# Residue replacements in a minibinder against methionine–tRNA ligase

The target is methionine–tRNA ligase from the Patescibacteria group.

Target sequence: MVTHDDFKKIEIRVGEILSAERLEGSEKLLKLSVDLGEERPRQVIAGIAPFFLDPFVLVGKRCAFAANLEPRQILGEISEAMILAAASKQSLSLLEVGSAIPSGMLIR

Starting binder sequence: QRWEDLSEEERERRREIRRAGYRVMNRGLPLIFPGDKERARALYKRYKEVADLGANAFVRKLETDPEMREVFDRMMALEAQ

Folding the sequences together gives this model.
């Protein structure tokens, strides 16, 4: 069981997907550029490619991202946040945020 | 000028310009260069490389790269129609 203070240690923020492309050498990974309200977009490597035949459909979506995880190296690329999703074996749904919420806004 | 010295209003303006740069990459280049995939691909890579460096770097690049600026302005004109 986690406390409310434990939960608050995780920073979940609104991010806008600026670009999305398949990661070379992988059938499972997408490489995203994500606006999290900072000067630089963050690169995010996400295992959601099988659910998005054309990654372009993701561009412009405003989604929930875990923004204070340690960066990870995945297939020679650095992943600087994690996109949040609900998934089953056959389907995946991103946690999207409605209009008028700025990029980088904390979700709590 | 350094990012941290900019007002919040100016930071948002520069992020908006970078966001428009991604629209050039994602939507504009196929419209502007429908029969020249090699040129469109080369411009895509130039745009992405600089836009990924950050909003400040992107704005500066548009000030110093006439080809990127011309394509950017052309896309903005198409969106205004």
């Amino acid at each position: 069981m986690v406390t409310h203070d434990d939960f608050k240690k995780i920073e979940i923020r609104v991010g806008e997907i600026l670009s999305a492309e398949r990661l070379e050498g992988s059938e499972k990974l997408l490489k995203l550029s994500v606006d999290l309200g900072e000067e630089r977009p963050r690169q995010v490597i996400a295992g959601i490619a099988p659910f998005f035949l054309d990654p372009f459909v993701l561009v412009g979506k405003r989604c929930a991202f875990a923004a204070n995880l340690e960066p990870r190296q995945i297939l020679g690329e650095i992943s600087e946040a994690m996109i949040l999703a609900a998934a089953s074996k056959q389907s995946l749904s991103l946690l999207e945020v409605g209009s008028a919420i700025p990029s980088g806004m904390l979700i709590r | 000028q350094r990012w941290e010295d900019l007002s919040e209003e100016e930071r948002e303006r520069r992020r908006e310009i970078r966001r428009a740069g991604y629209r050039v990459m994602n939507r504009g280049l196929p419209l502007i260069f429908p029969g020249d995939k090699e040129r469109a691909r080369a411009l895509y890579k130039r745009y992405k490389e600089v836009a990924d460096l950050g909003a400040n770097a992107f704005v500066r690049k548009l000030e110093t790269d006439p080809e990127m600026r011309e394509v950017f302005d052309r896309m903005m004109a198409l969106e205004a129609q």

All structures and binding outcomes here are computed predictions rather than measurements.

## 1. Arg19Lys + Asn26Thr

With Arg19Lys + Asn26Thr included, the binder is predicted to closely track the starting design, which remains the template (the best design so far). Both positions lie in the binder's first helix. Arg19 forms salt bridges with target Glu16 and Asp35; lysine keeps only the first and adds contact with target Leu18. Thr26 still meets target Phe56, but lacks asparagine's hydrogen bond to the Leu18 backbone and its contact with target Val59. The two effects may be small or may cancel.

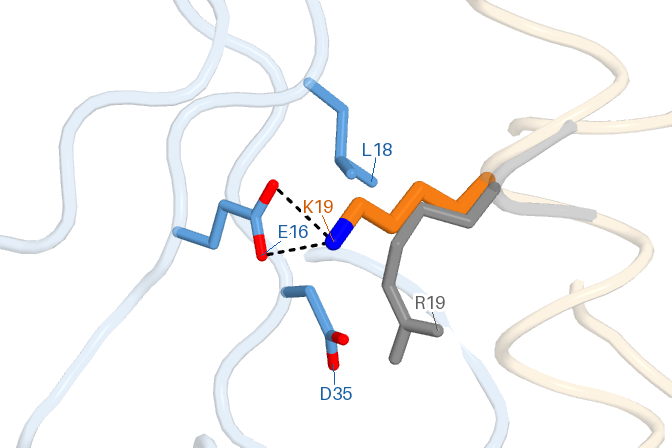
Arg19Lys, with the old side chain in gray, the new one in orange, and target Glu16, Leu18 and Asp35 in blue. Each close-up shows one of several predicted models, with close polar atoms joined by dashes; only those that persist from model to model count as bonds in the text.

## 2. Arg19Glu

Introduced into the template, Arg19Glu produces a predicted loss in binding. Both salt bridges disappear, and the new carboxylate sits near the like charge of target Glu16. Binder Arg15 also loses its hold on target Gly37, and binder Tyr22 its contact with target Ser33. Repulsion from this acidic patch probably disturbs the surrounding helix contacts, and the replacement is dropped.

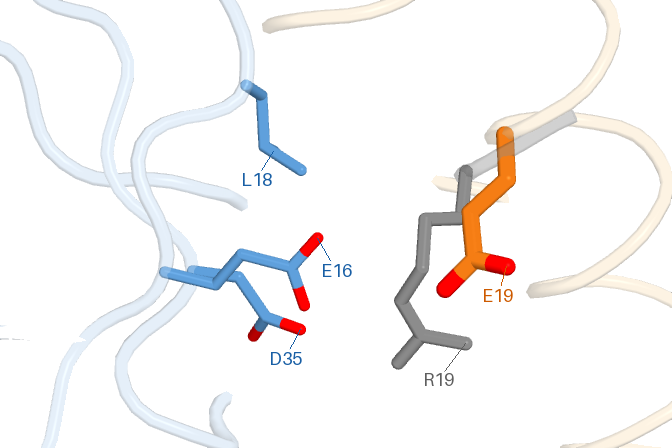
Arg19Glu, shown with target Glu16, Leu18 and Asp35.

## 3. Asn26Thr

Introduced alone into this binder, Asn26Thr is a setback for modeled binding and is not adopted. The shorter, branched side chain again touches only target Phe56, giving up Val59 and the hydrogen bond to the Leu18 backbone. Binder Lys48 also loses its hydrogen bond to target Ser33. These losses appear to go uncompensated in this template, which suggests that Lys19 offsets the cost in step 1.

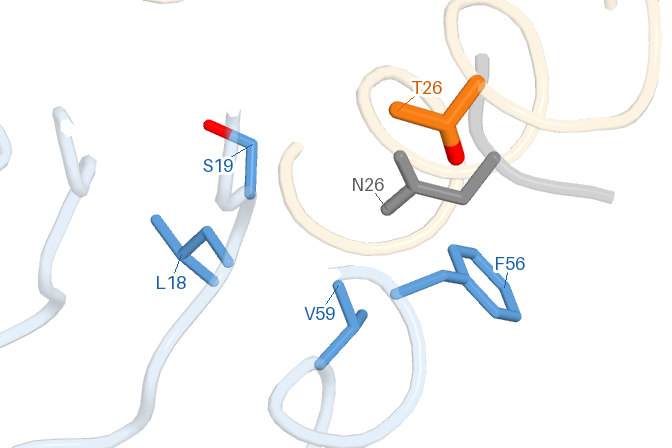
Asn26Thr, shown with target Leu18, Ser19, Phe56 and Val59.

## 4. Arg19Lys + Ala42Glu

Arg19Lys + Ala42Glu is predicted to be binding-neutral, so the template stands. Lys19 again pairs with target Glu16 and rests against Leu18, without arginine's bridge to Asp35. Position 42, in the binder's second helix, has no lasting target contact as either residue, and binder Asn26 slips away from target Val59. The added packing may roughly balance the lost contacts.

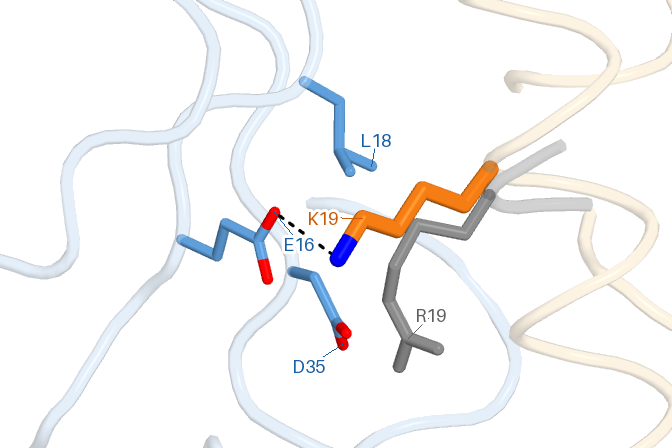
Arg19Lys, shown with target Glu16, Leu18 and Asp35.

## 5. Asp52Ser

A binder carrying Asp52Ser is expected to underperform the template. Asp52, in the binder's second helix, hydrogen-bonds to target Ser33, whereas serine only grazes target Arg40 and Pro41. The bond from binder Lys48 to Ser33 goes too, as does the contact of binder Asn26 with target Val59. Aspartate may help seat this helix against the target strand, and it is retained.

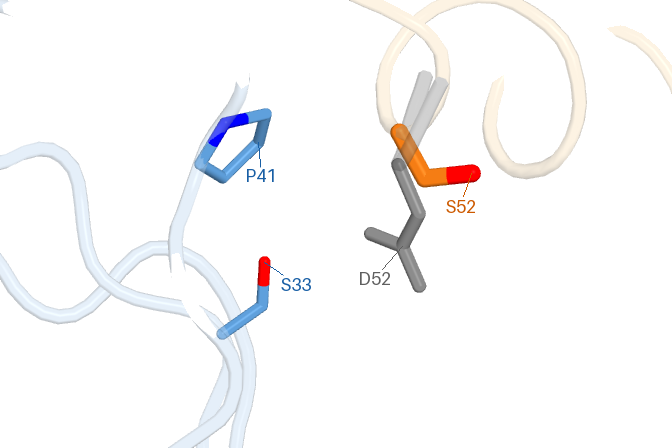
Asp52Ser, shown with target Ser33 and Pro41.

## 6. Asn26Thr + Lys48Glu

In the template, Asn26Thr + Lys48Glu produces a large loss in predicted binding, and the pair is discarded. The original residues hydrogen-bond to the target's Leu18 backbone and Ser33, respectively. The variant cannot be placed reliably on the target, so its contacts are unknown. Because Asn26Thr alone costs less, the charge reversal in the second helix probably adds to the damage, perhaps by bringing another negative charge toward an acidic surface.

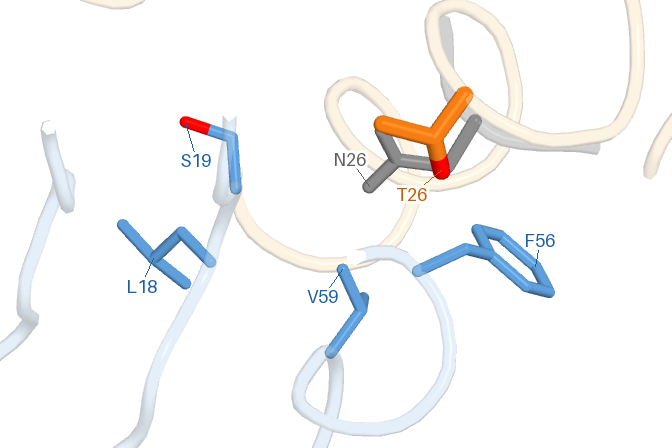
Asn26Thr, shown with target Leu18, Ser19, Phe56 and Val59.

## 7. Gly35Asp

In this binder, Gly35Asp is a neutral change for computed binding. The position lies in a binder loop, where neither residue steadily engages the target. The loop apparently tolerates the added charge and reduced backbone freedom, and the template keeps glycine.

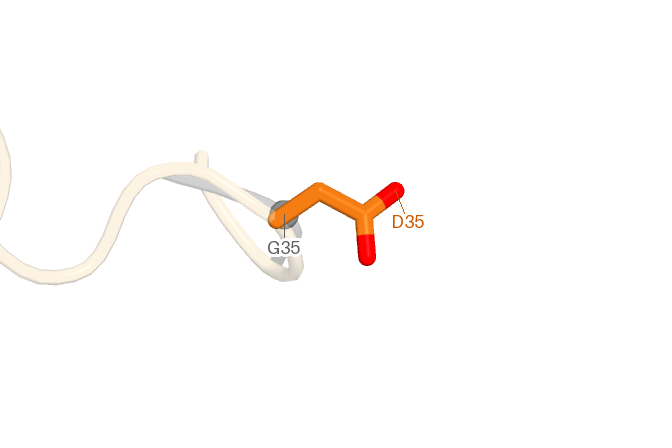
Gly35Asp, with no target residue near enough to be drawn.

## 8. Tyr47Phe

Tyr47Phe is binding-neutral in the prediction and is not carried forward. It removes a hydroxyl from a second-helix ring that has no persistent target contact in either form. Binder Arg15 stops resting against target Gly37, at no evident cost.

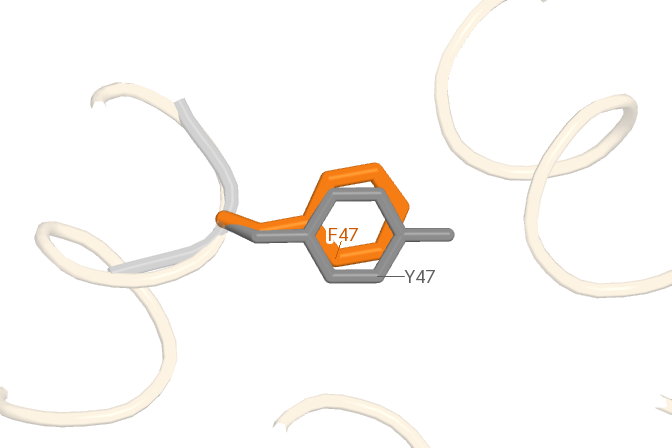
Tyr47Phe, with no target residue near enough to be drawn.

## 9. Arg18Asn

With Arg18Asn included, the binder is predicted to outbind the template, and this variant takes its place. Arg18, in the binder's first helix, forms a salt bridge with target Asp35, hydrogen-bonds to the Glu39 backbone and lies against Pro41. Asparagine only brushes the last two. Binder Tyr22 gains contact with Pro41, while binder Arg19 loses its bridge to target Glu16 and binder Asn26 its contact with target Val59.

The contacts alone do not explain the gain. One possibility is that removing a bulky arginine lets the tyrosine ring settle more closely on the target.

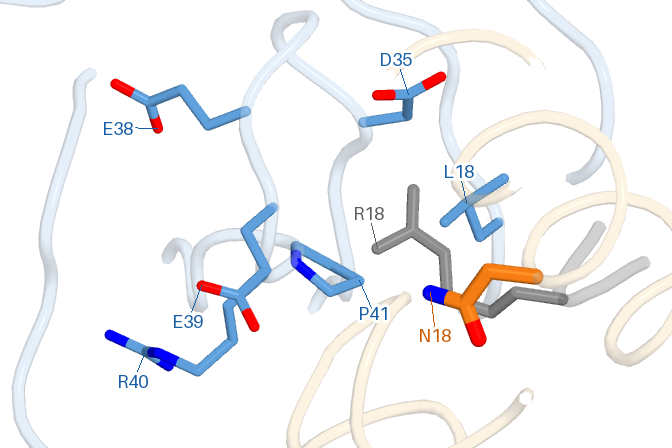
Arg18Asn, shown with target Leu18, Asp35, Glu38, Glu39, Arg40 and Pro41.

## 10. Gly54His

Introduced into the new template, Gly54His produces a loss in modeled binding and is set aside. Gly54, in the loop before the binder's third helix, makes only glancing contact with target Glu39, Arg40 and Pro41. Histidine lies against Glu39 and hydrogen-bonds to its backbone, but binder Arg15 loses its bond to the target Gly37 backbone. A large side chain here may shift the binder against this target loop, costing more than the new contacts return.

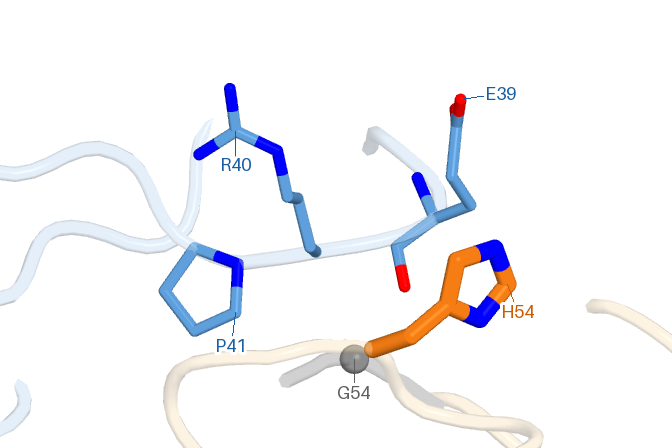
Gly54His, shown with target Glu39, Arg40 and Pro41.

## 11. Arg19Leu + Tyr22Leu

Introduced into this binder, Arg19Leu + Tyr22Leu is a severe setback for predicted binding. In the template's first helix, Arg19 pairs with target Asp35, and Tyr22 spans target Leu18, Ser33 and Pro41. No dependable bound arrangement emerges for the variant. Leucine supplies neither a positive charge nor a broad ring, so either replacement could be responsible, and neither is kept.

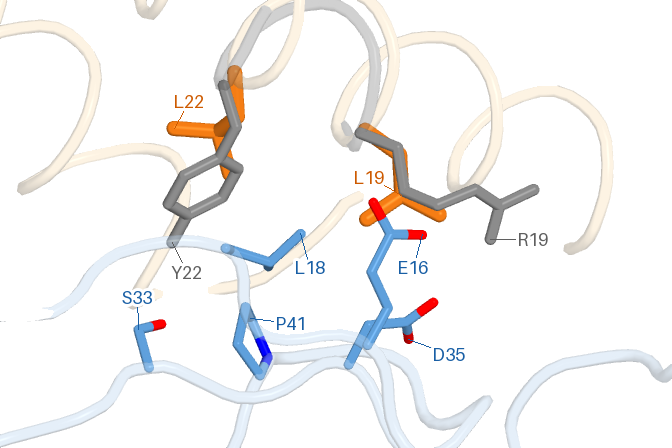
Arg19Leu + Tyr22Leu, shown with target Glu16, Leu18, Ser33, Asp35 and Pro41.

## 12. Asn56His

Asn56His is computed to be binding-neutral. In the binder's third helix, histidine turns a marginal contact with target Glu39 into fuller packing. Leaning on a flexible, charged loop residue probably yields little, and the template is unchanged.

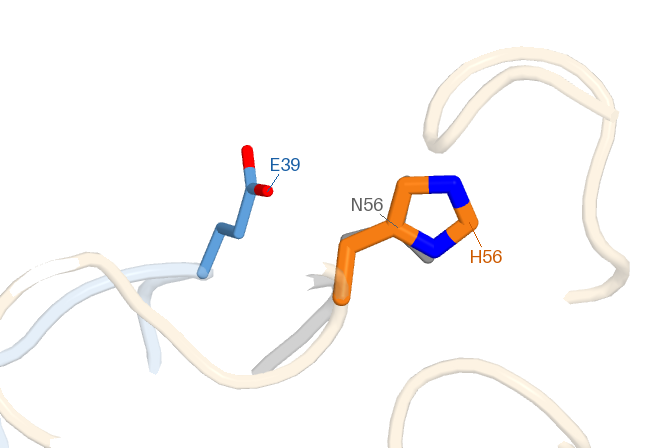
Asn56His, shown with target Glu39.

## 13. Ala55Ser

With Ala55Ser included, the binder is expected to stay level with the template. Ala55, in the binder's third helix, forms a backbone-to-backbone hydrogen bond with target Glu39. Serine preserves it and adds packing and a further bond to that backbone. The hydroxyl may simply trade a bond with water for one with the target, and alanine stays.

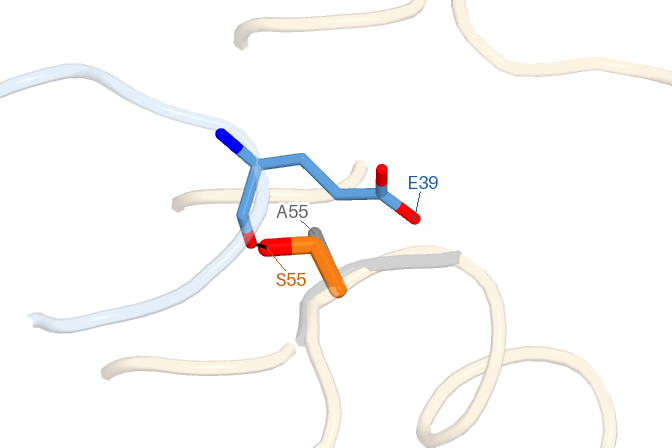
Ala55Ser, shown with target Glu39.

## 14. Tyr22Ile

Placed in the template, Tyr22Ile produces a large predicted loss in binding and is rejected. Tyrosine covers target Leu18, Ser33 and Pro41, whereas the isoleucine variant has no well-defined position on the target. A branched aliphatic side chain probably cannot match the ring's reach and flat surface. Removing tyrosine may therefore also account for much of the loss in step 11.

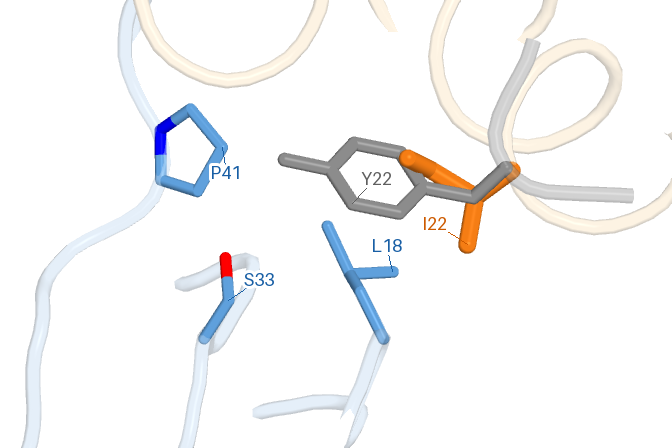
Tyr22Ile, shown with target Leu18, Ser33 and Pro41.

## 15. Trp3Asn + Asn56His

In this binder, Trp3Asn + Asn56His is a setback for computed binding and is not retained. Trp3, in the binder's N-terminal loop, lies against target Glu39; asparagine hydrogen-bonds to it instead. His56 has no stable target contact, where Asn56 had a faint one with Glu39. Binder Arg15 gains a salt bridge to Glu39 but gives up its packing and hydrogen bond at target Gly37. Since Asn56His alone is neutral, losing the indole ring is the likelier cause.

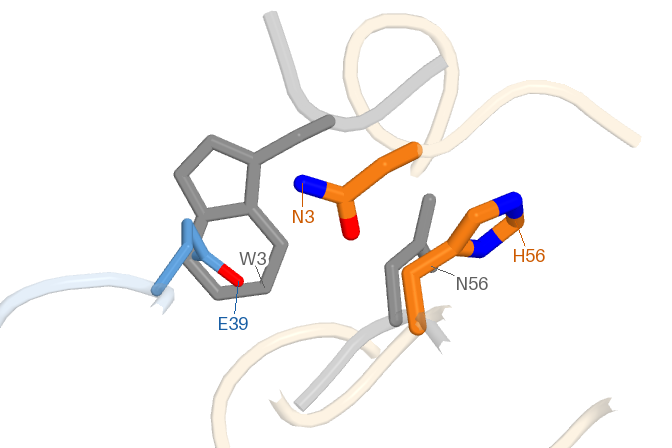
Trp3Asn + Asn56His, shown with target Glu39.

## 16. Arg19Lys

Arg19Lys is a predicted gain for binding and joins Asn18 in the template. Arginine here bridges only to target Asp35, whereas lysine bridges to both Glu16 and Asp35 and lies against Leu18 and Asp35. In steps 1 and 4, lysine makes no bridge to Asp35, a partner of binder Arg18 in the starting design. Removing that arginine may have freed the carboxylate, although those steps also carry second replacements.

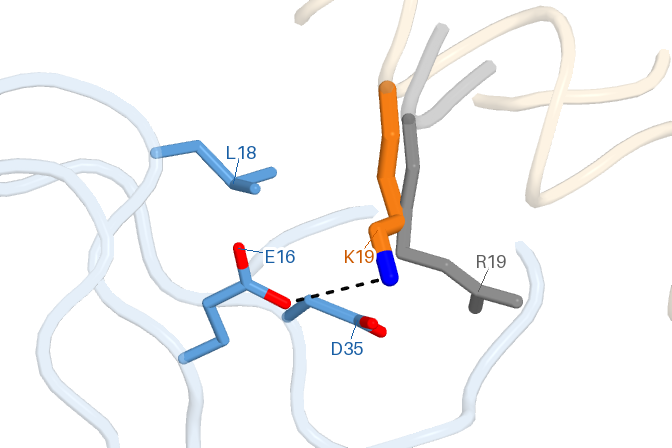
Arg19Lys, shown with target Glu16, Leu18 and Asp35.

## 17. Glu8Pro + Asn26Thr

With Glu8Pro + Asn26Thr included, the binder is predicted to outbind the template, and both replacements are carried forward. Binder position 8 makes no sustained target contact before or after, though proline may steady the beginning of the first helix. Thr26 gives up the hydrogen bond to the target Leu18 backbone, keeps Phe56 and adds Ser19, while binder Arg27 regains contact with Phe56. This extra packing may explain the contrast with step 3, but neither replacement can be credited separately.

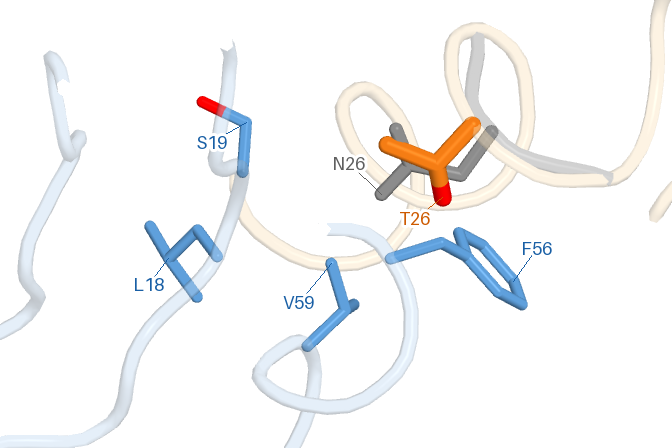
Asn26Thr, shown with target Leu18, Ser19, Phe56 and Val59.

## 18. Asp52Ser

Introduced into the current template, Asp52Ser produces a large loss in modeled binding and is again discarded. Binder Asp52 now only skims target Ser33, Arg40 and Pro41, yet the serine variant yields no trustworthy complex. Such light contacts do not explain the size of the loss. Together with step 5, it suggests that aspartate supports the binder's local structure or orientation.

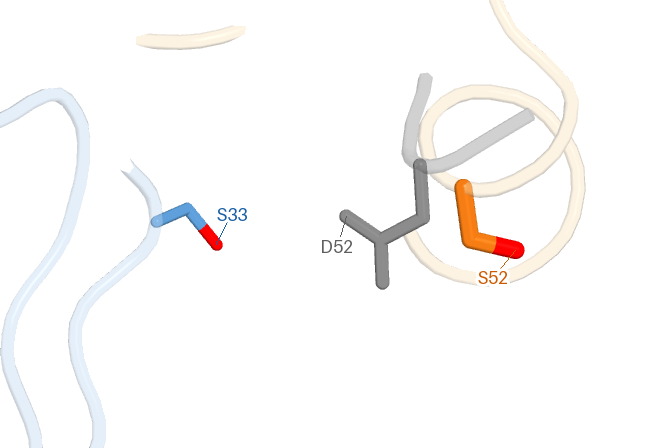
Asp52Ser, with the variant superimposed on the earlier design's pose and target Ser33 drawn.

## 19. Gly35Asp

In this binder, Gly35Asp is a neutral change for predicted binding, as in step 7. The loop position still has no regular contact with the target. Binder Thr26 picks up contact with target Val59 without evident benefit, and the template stands.

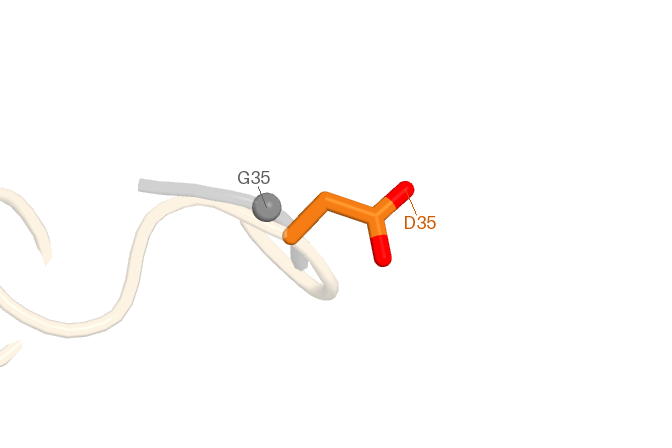
Gly35Asp, with no target residue near enough to be drawn.

## Final design

The best design is the template from step 17, carrying Glu8Pro + Arg18Asn + Arg19Lys + Asn26Thr. It is predicted to bind far better than the starting design, and its interface is modeled with confidence.

Final binder sequence: QRWEDLSPEERERRREINKAGYRVMTRGLPLIFPGDKERARALYKRYKEVADLGANAFVRKLETDPEMREVFDRMMALEAQ

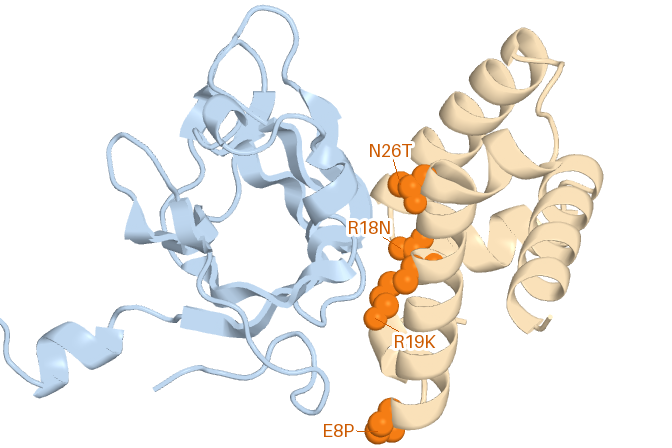
The whole final complex, with the target in pale blue, the binder in pale orange and the side chains that differ from the start as orange spheres.

## What the predictions favor

The binder's first helix carries most of the interface. The predictions favor positive side chains facing the target's acidic patch: Lys19 bridges to target Glu16 and Asp35, and binder Arg15 pairs with Asp35 while resting on Gly37. More positive charge is not always preferred, since asparagine outperforms arginine at binder position 18. Position 22 favors tyrosine, whose ring covers target Leu18, Ser19, Ser33 and Pro41. Binder Thr26 and Arg27 both lie against target Phe56, although threonine is favored only alongside the other retained replacements.

Around target Glu39, the predictions favor a large ring at binder position 3 and glycine at 54, with alanine sufficient for the backbone hydrogen bond at 55. Aspartate is preferred at binder position 52 despite its slight contact with the target.

The changes to avoid in the binder are an acidic residue at 19 and probably at 48, an aliphatic residue at 22, serine at 52 and bulk at 54. Extra contacts with Glu39 from positions 55 and 56 bring no predicted benefit, nor do the replacements tried at the noncontacting positions 35, 42 and 47.